A phenylalanine stands out from a helix of the target, a phage protein from an unclassified member of the Caudoviricetes. Our binder is an antibody Fv whose loops gather around that ring. Every structure and outcome here is computed, and none has been measured.

Target sequence: MTKQQLVTKWENLIKAETGETVKCSLNGEDKLNVKCSELGQFFINGFFAVYGKKCEFVTGGLVVELD

Starting design: VH: QVQLVQSGAEVKKPGSSVKVSCKASGGSISNLFLGWVRQAPGQGLEWVGSVFAKSNVANYARKFQGRVTITADKSSNIAYMELTSLRFEDTAVYYCARLGGERYSDGSFTFRFALDVWGQGTTVTVSS VL: QSALTQPPSASGSPGQSVTISCTGTYNDTGRINYVSWYQQHAGKVPKLMIFEASKRPSGVPDRFSGSKSGNTASLTVSGLQAEDEADYYCSSFRFRGYAIVFGGGTKLTVL

Co-folded model of the target and the binder:
């Protein structure tokens, strides 16, 4: 799976599960940047927690650890 | 465990304002989403609005837009709900409640999209 | 205004099972997994009984169970006891607007 395919897969999953349209990008091999609002930081972090993924809150979004 | 303790009962006249406080103990509100839910006598639960305490960003039910302000003060660990232009139909018990989950020492989270911790409620009576 | 529909009342005899339905208008966008159920005795604060449609918090008896199928969530109370007489509310979190929605509530009577 290419880096772009992985990014698109997560964007599509977030949209399908939450209704949120978010911009994602890869940060190295194992981290996903998610651009979102401050309310999005809380609730999209909650979405990732249900999928067993840890997040760090950063300016303008989240950094998600992918395994 | 986080506990939520609310300010005491209020009796207010129509057209005035009320500000209800909700203090967290046993934990910080900094990473909490705090909702305000009211219940008029003999009626059901109604969401008023919420605040993400970290950023002090709030959202409100459409019904209350323009009359409600919900804030959080991270330094005192207190959230507030202020309702203005009070009407007789605003007579209700007002609850604060946490929506969210628990953080574990390994950095993982368990999230609940549910109101899992509730304050004791604050009765607001609007009477002339 | 609630987007969730509950029957206004339900009843059962001690020892029986009662199921309360909750039908949501947002099932296509928010998935009903974000459904929770609250029990409220007269004059008391609400208590979370079920979250994520089917999970029980610690301290909630296992005779309370939740499920979902399509756009309908269900709370089932088995082995009905007199103390189960209360109002029951379903609730859903909606990502659009980050809103919390309640059903109108169901008064459960133990006969």
């Amino acid at each position: 799976m290419t880096k772009q395919q992985l990014v698109t897969k997560w964007e599509n999953l977030i949209k399908a599960e939450t209704g949120e349209t978010v911009k994602c990008s890869l940060n190295g091999e194992d981290k996903l940047n998610v651009k979102c609002s401050e309310l999005g930081q809380f609730f999209i972090n909650g979405f990732f927690a249900v999928y067993g993924k840890k997040c760090e809150f950063v300016t303008g979004g989240l950094v998600v650890e992918l395994d | 465990q986080v506990q939520l303790v609310q300010s005491g009962a209020e009796v207010k006249k129509p057209g005035s304002s009320v500000k209800v406080s909700c203090k967290a103990s046993g934990g910080s509100i900094s990473n909490l989403f705090l909702g305000w839910v009211r219940q008029a006598p003999g009626q059901g639960l109604e969401w008023v609005g919420s605040v993400f305490a970290k950023s002090n960003v709030a959202n409100y039910a459409r019904k209350f837009q323009g009359r409600v302000t919900i804030t959080a003060d991270k330094s005192s660990n207190i959230a507030y709900m202020e309702l203005t232009s009070l009407r007789f139909e605003d007579t209700a018990v007002y609850y604060c409640a946490r929506l969210g989950g628990e953080r574990y020492s390994d950095g993982s989270f368990t999230f609940r999209f549910a109101l899992d911790v509730w304050g004791q409620g604050t009765t607001v009576t609007v009477s002339s | 205004q609630s987007a969730l529909t509950q029957p206004p009342s339900a009843s059962g005899s001690p020892g029986q099972s009662v199921t309360i339905s909750c039908t949501g208008t947002y099932n296509d966008t928010g998935r009903i997994n974000y459904v929770s159920w609250y029990q409220q005795h007269a004059g008391k604060v609400p208590k979370l009984m079920i979250f994520e449609a089917s999970k029980r918090p610690s301290g909630v008896p296992d005779r309370f169970s939740g499920s979902k199928s399509g756009n309908t969530a269900s709370l089932t109370v088995s082995g009905l006891q007199a103390e189960d007489e209360a109002d029951y509310y379903c609730s859903s979190f909606r990502f659009r607007g980050y809103a919390i929605v309640f059903g109108g509530g169901t008064k459960l009577t133990v006969l």

That phenylalanine is Phe43, and nearby lie the nonpolar Leu39 and Phe42 and the acidic Glu17 and Glu20. Binder residues are marked heavy or light, and unmarked residues are the target's. Numbering is sequential along each chain and follows no antibody scheme.

## Trial 1: Heavy 107 and 113

What would you expect heavy Gly107 to Asn and heavy Phe113 to Leu, both in CDR-H3, to do to binding?

Result: Probably nothing, by prediction, so we keep the starting design. Heavy Leu113 retains the ring's contact with Gly46 but loses Phe43. Heavy Asn107 forms a backbone hydrogen bond with Phe57, where glycine had no steady contact. Neighbouring loop residues also gain contacts, while light Arg31 loses its salt bridge to Glu17. Gains and losses may cancel.

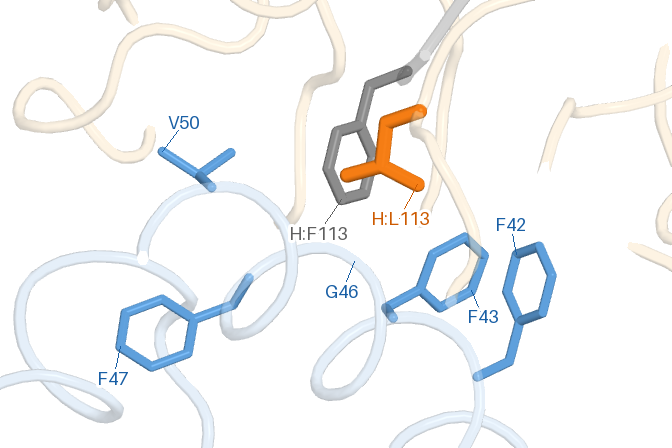
Heavy Phe113 to Leu near Phe43 and Gly46, with the old side chain gray, the new one orange and target residues blue. Dashes in these pictures mark polar contacts in a single prediction; only those that persist from model to model count as bonds in the text.

## Trial 2: Light 29 and 98

Is the interaction likely to be reinforced by light Thr29 to Ile in CDR-L1 with light Tyr98 to Phe in CDR-L3?

Result: No, it is predicted to be undermined, and we drop both edits. Light Thr29 had no steady contact, whereas light Tyr98 lay against Leu39 and Phe43 and hydrogen-bonded to Glu20. The missing hydroxyl is a plausible cause, but the variant cannot be placed reliably, so its contacts are unknown.

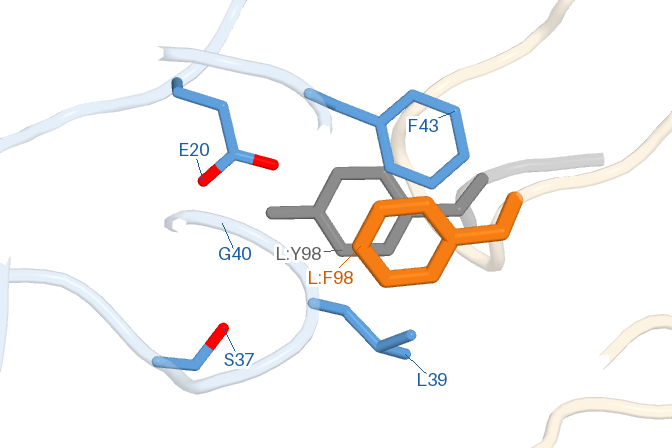
Light Tyr98 to Phe near Glu20, Leu39 and Phe43.

## Trial 3: Heavy 106

Does heavy Asp106 to Tyr, in CDR-H3, weaken or strengthen the association?

Result: It is predicted to do neither, and is not kept. The aspartate had no steady partner, and the tyrosine only grazes Glu56. A large ring seems to add little without a surface to cover.

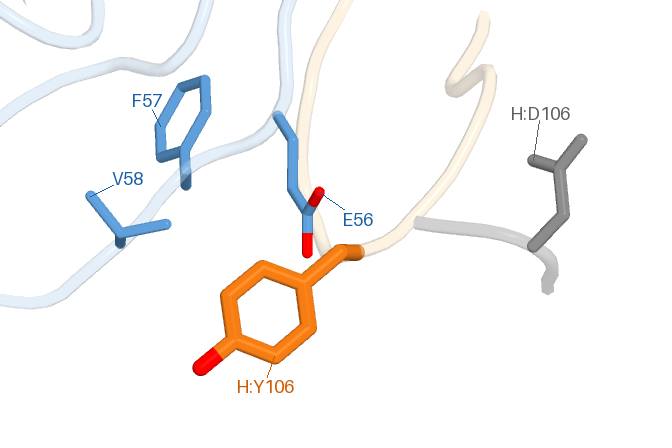
Heavy Asp106 to Tyr near Glu56 and Phe57.

## Trial 4: Heavy 31

Would you say that heavy Asn31 to Asp, in CDR-H1, outperforms the best design so far?

Result: No, predicted binding is on par, and the asparagine stays. Both side chains merely brush Phe42, so the added charge probably sits too far out to matter.

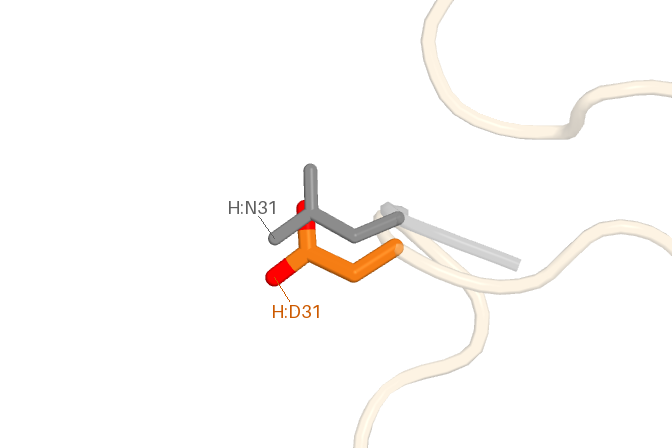
Heavy Asn31 to Asp, with no target residue close enough to be drawn.

## Trial 5: Light 33

Which better describes light Asn33 to Tyr, in CDR-L1: a stronger binder or a weaker one?

Result: A stronger binder, as modelled, and we carry it forward. The asparagine made no steady contact, but the tyrosine rests on Val50 and hydrogen-bonds to Glu17. Covering that nonpolar valine with a ring plausibly helps. The pose also shifts, bringing heavy Arg112 to Asn45 and Gly46 and moving light Phe95 from Phe43 to Phe47.

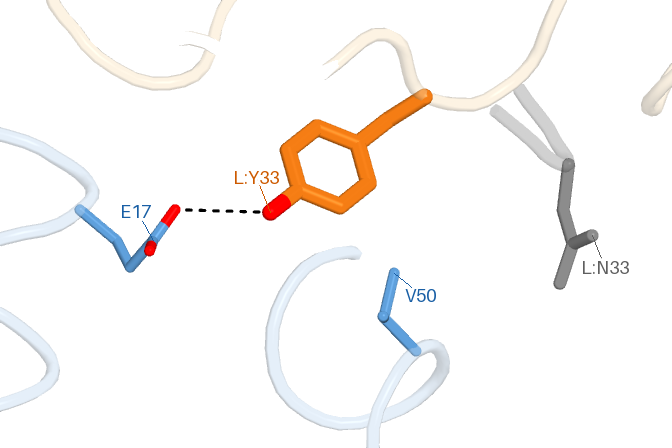
Light Asn33 to Tyr near Glu17 and Val50.

## Trial 6: Heavy 112 and light 98

What would you expect from heavy Arg112 to Phe in CDR-H3 together with light Tyr98 to Phe in CDR-L3?

Result: Weaker predicted binding, so neither is kept. Heavy Arg112 hydrogen-bonded to Asn45 and touched Gly46, while its replacement finds no steady partner. Light Phe98 still meets Phe43 but cannot hydrogen-bond to Glu20. Both variants lacking this hydroxyl have fared worse, though each carries another edit that could be responsible.

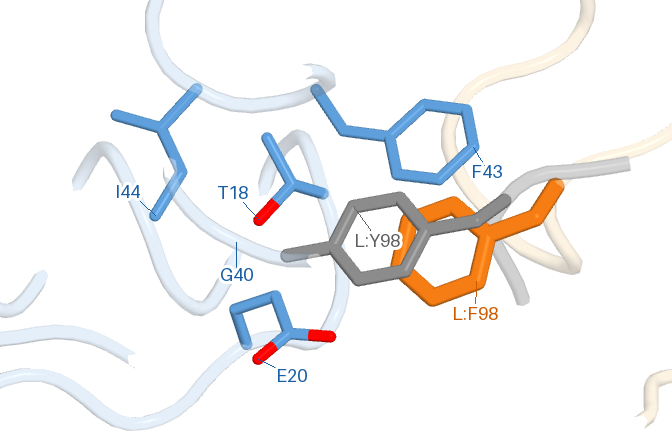
Light Tyr98 to Phe near Thr18, Glu20 and Phe43.

## Trial 7: Light 34 and 96

Is the interaction likely to be reinforced by light Tyr34 to Arg in CDR-L1 with light Arg96 to Tyr in CDR-L3?

Result: No, it is predicted to be severely undermined, and we drop the pair. Light Tyr34 covered Gly46 and Val50 and hydrogen-bonded to the Gly46 backbone. Light Arg96 bonded to the backbones of Ala16 and Glu17. No dependable pose emerges for the variant, so we cannot tell which edit costs more.

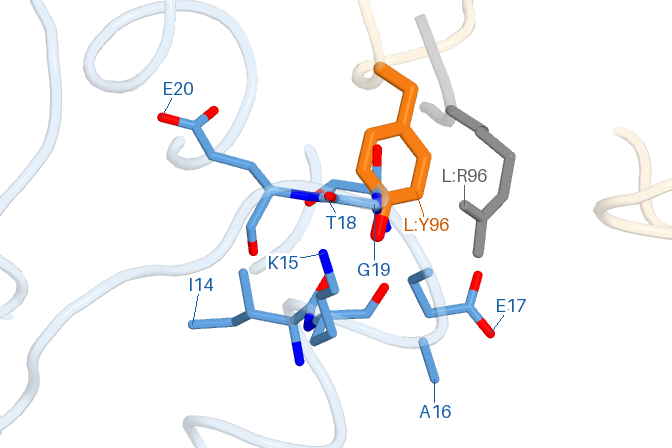
Light Arg96 to Tyr near Ala16 and Glu17.

## Trial 8: Heavy 109 and light 99

Do heavy Phe109 to Ile in CDR-H3 and light Ala99 to Thr in CDR-L3 weaken or strengthen the association?

Result: They are predicted to strengthen it, and both go forward. Heavy Ile109 sits against Phe42 as the ring did, and light 99 has no steady contact before or after. Heavy Phe52 newly reaches Glu38, but the contacts do little to explain the gain, and neither edit can be credited alone.

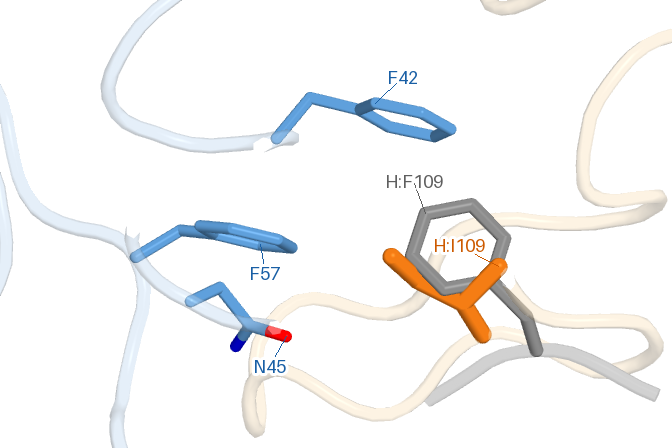
Heavy Phe109 to Ile near Phe42, Asn45 and Phe57.

## Trial 9: Light 93

Would you say that light Phe93 to Val, in CDR-L3, outperforms the best design so far?

Result: Yes, it does in the prediction, and we keep it. The valine still touches Phe43, and its smaller size may let the loop settle closer. Light Phe95 regains Phe43, light Tyr98 reaches Leu39, and light Gly97 makes a backbone hydrogen bond with Thr18. Some heavy-chain packing is lost, including heavy Phe33 on Phe43.

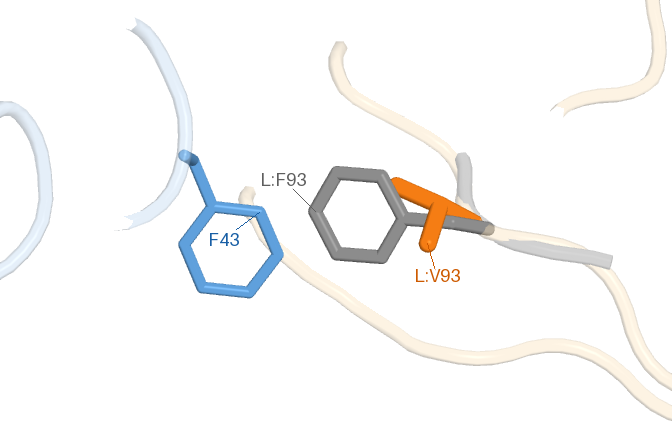
Light Phe93 to Val beside Phe43.

## Trial 10: Light 33 and 99

Do light Tyr33 to Phe in CDR-L1 and light Thr99 to Asn in CDR-L3 make a stronger binder or a weaker one?

Result: A stronger one, as computed, and both edits are carried forward. By now light Tyr33 rests on Val50 without its bond to Glu17, and phenylalanine does the same, so the hydroxyl appears dispensable. Light 99 only skims Phe43 either way. These unchanged contacts leave the improvement unexplained.

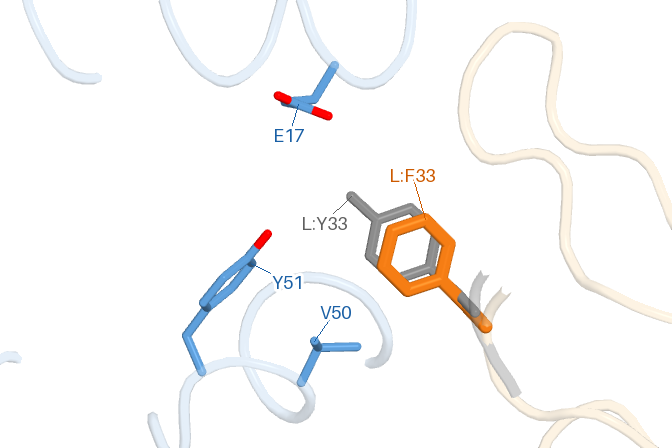
Light Tyr33 to Phe near Glu17, Val50 and Tyr51.

## Trial 11: Heavy 113

What would you expect heavy Phe113 to Leu, in CDR-H3, to do on its own?

Result: It is predicted to weaken binding greatly, so the phenylalanine stays. The ring spanned Phe42, Phe43 and Gly46, whereas leucine scarcely reaches Gly46. A broad, flat side chain seems suited to the opening that glycine leaves on the helix. In trial 1, the accompanying edit or the different starting interface may have masked this cost.

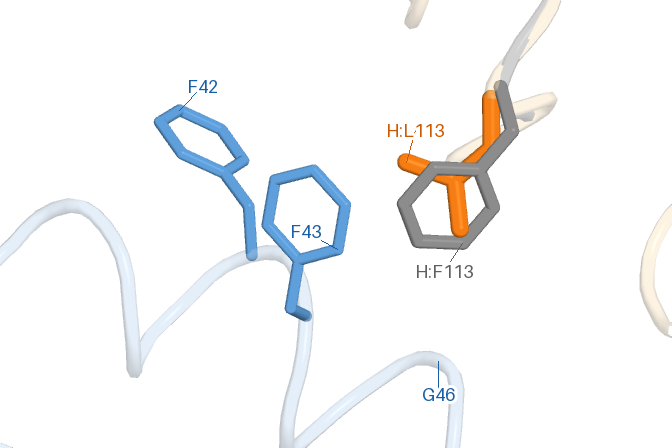
Heavy Phe113 to Leu near Phe42, Phe43 and Gly46.

## Trial 12: Light 33

Is the interaction likely to be reinforced by light Phe33 to Lys, in CDR-L1?

Result: No, the model has it badly undermined, and we keep the ring. Lysine still lies against Val50, but a flexible, charged chain probably covers it poorly. Light Arg31 also loses its salt bridge to Glu17, and new CDR-H3 contacts with Asn45 and Phe57 do not make up the difference.

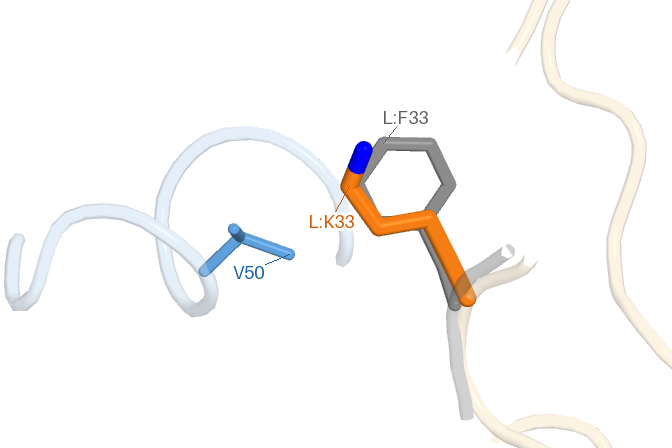
Light Phe33 to Lys beside Val50.

## Trial 13: Heavy 100 and light 34

Do heavy Gly100 to Asn in CDR-H3 and light Tyr34 to Leu in CDR-L1 weaken or strengthen the association?

Result: They weaken it sharply in the prediction, and both are dropped. Light Leu34 preserves the packing on Gly46 and Val50 but loses the hydrogen bond to the Gly46 backbone. Heavy Asn100 loses the glycine's faint contact with Phe42. The pose shifts, breaking bonds to Glu38 and Thr18 and bringing heavy Asp106 near the like-charged Glu65. Either edit could be the cause.

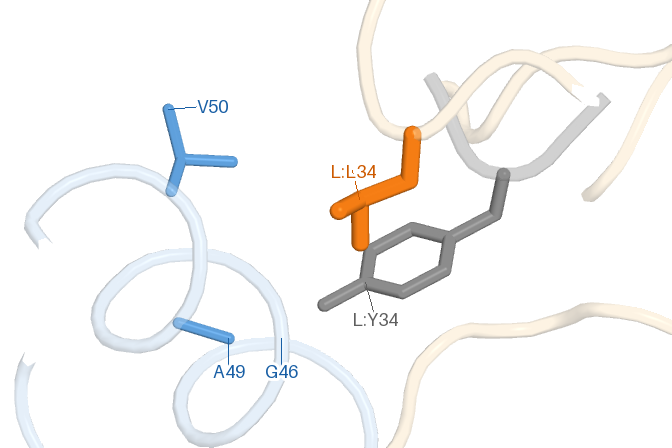
Light Tyr34 to Leu near Gly46, Ala49 and Val50.

## Trial 14: Light 96

Would you say that light Arg96 to Glu, in CDR-L3, outperforms the best design so far?

Result: No, it is predicted to bind less well, and the arginine stays. The backbone-to-backbone bond with Glu17 survives, but the hydrogen bond to the Ala16 backbone disappears. Glutamate cannot donate that bond, and its negative charge probably sits poorly near Glu17 and Glu20.

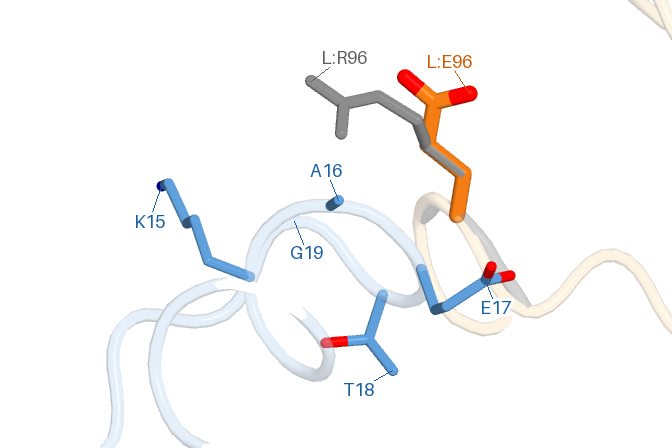
Light Arg96 to Glu near Ala16, Glu17 and Thr18.

## Trial 15: Heavy 55

Which better describes heavy Ser55 to Asn, in CDR-H2: a stronger binder or a weaker one?

Result: A weaker one, as modelled, so we keep the serine. Both residues hydrogen-bond to Glu38, so the contacts do not explain the loss. The shorter side chain may simply fit better.

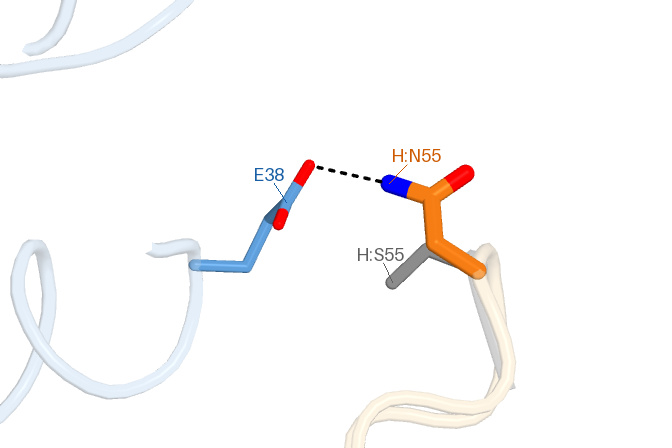
Heavy Ser55 to Asn beside Glu38.

## Trial 16: Light 31

What would you expect light Arg31 to Lys, in CDR-L1, to do to binding?

Result: Probably weaken it, by prediction, so the arginine remains. Arginine forms a salt bridge with Glu17, which lysine hardly touches. The charge is the same, so arginine's reach and broad hydrogen-bonding tip seem to matter.

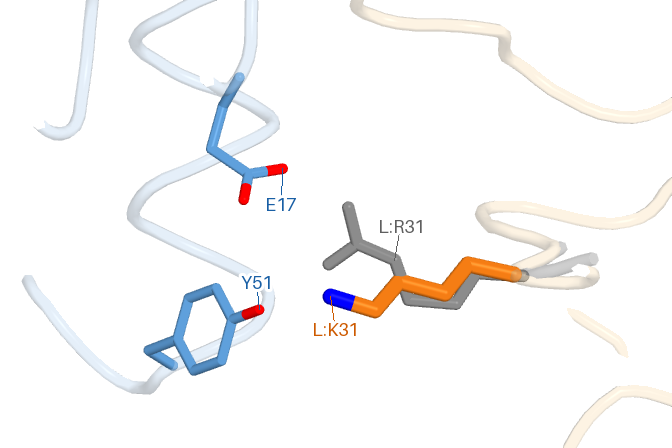
Light Arg31 to Lys near Glu17 and Tyr51.

## What this target wants

The best design overall comes from trial 10 and is predicted to bind far better than the start, with a confidently modelled interface. Its net edits are heavy Phe109 to Ile, light Asn33 to Phe, light Phe93 to Val and light Ala99 to Asn.

Final design: VH: QVQLVQSGAEVKKPGSSVKVSCKASGGSISNLFLGWVRQAPGQGLEWVGSVFAKSNVANYARKFQGRVTITADKSSNIAYMELTSLRFEDTAVYYCARLGGERYSDGSITFRFALDVWGQGTTVTVSS VL: QSALTQPPSASGSPGQSVTISCTGTYNDTGRIFYVSWYQQHAGKVPKLMIFEASKRPSGVPDRFSGSKSGNTASLTVSGLQAEDEADYYCSSVRFRGYNIVFGGGTKLTVL

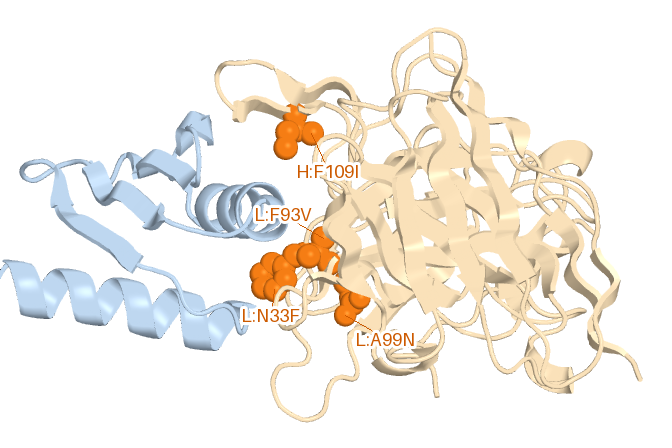
The final complex, with the target pale blue, the binder pale orange and side chains that differ from the start as orange spheres.

The predictions favor nonpolar cover for the helix face running from Leu39 to Val50. That means a phenylalanine at heavy 113 across Phe42, Phe43 and Gly46, an aromatic ring at light 33 on Val50, and a compact valine at light 93 beside Phe43. Heavy Phe33 and light Phe95 complete this cover, though neither was edited.

Around it, the predictions favor well-placed hydrogen-bond donors: light Arg31 for Glu17, light Arg96 for the Ala16 backbone and heavy Ser55 for Glu38. Light Tyr34 and light Tyr98 each combine packing with a hydrogen bond and look worth keeping, although they were only changed alongside other edits.

The predictions argue against shrinking heavy 113 to leucine, putting lysine at light 31 or 33, reversing the charge at light 96, and enlarging heavy 55 to asparagine. Edits at the fringe, at heavy 31 and 106, bring no predicted gain.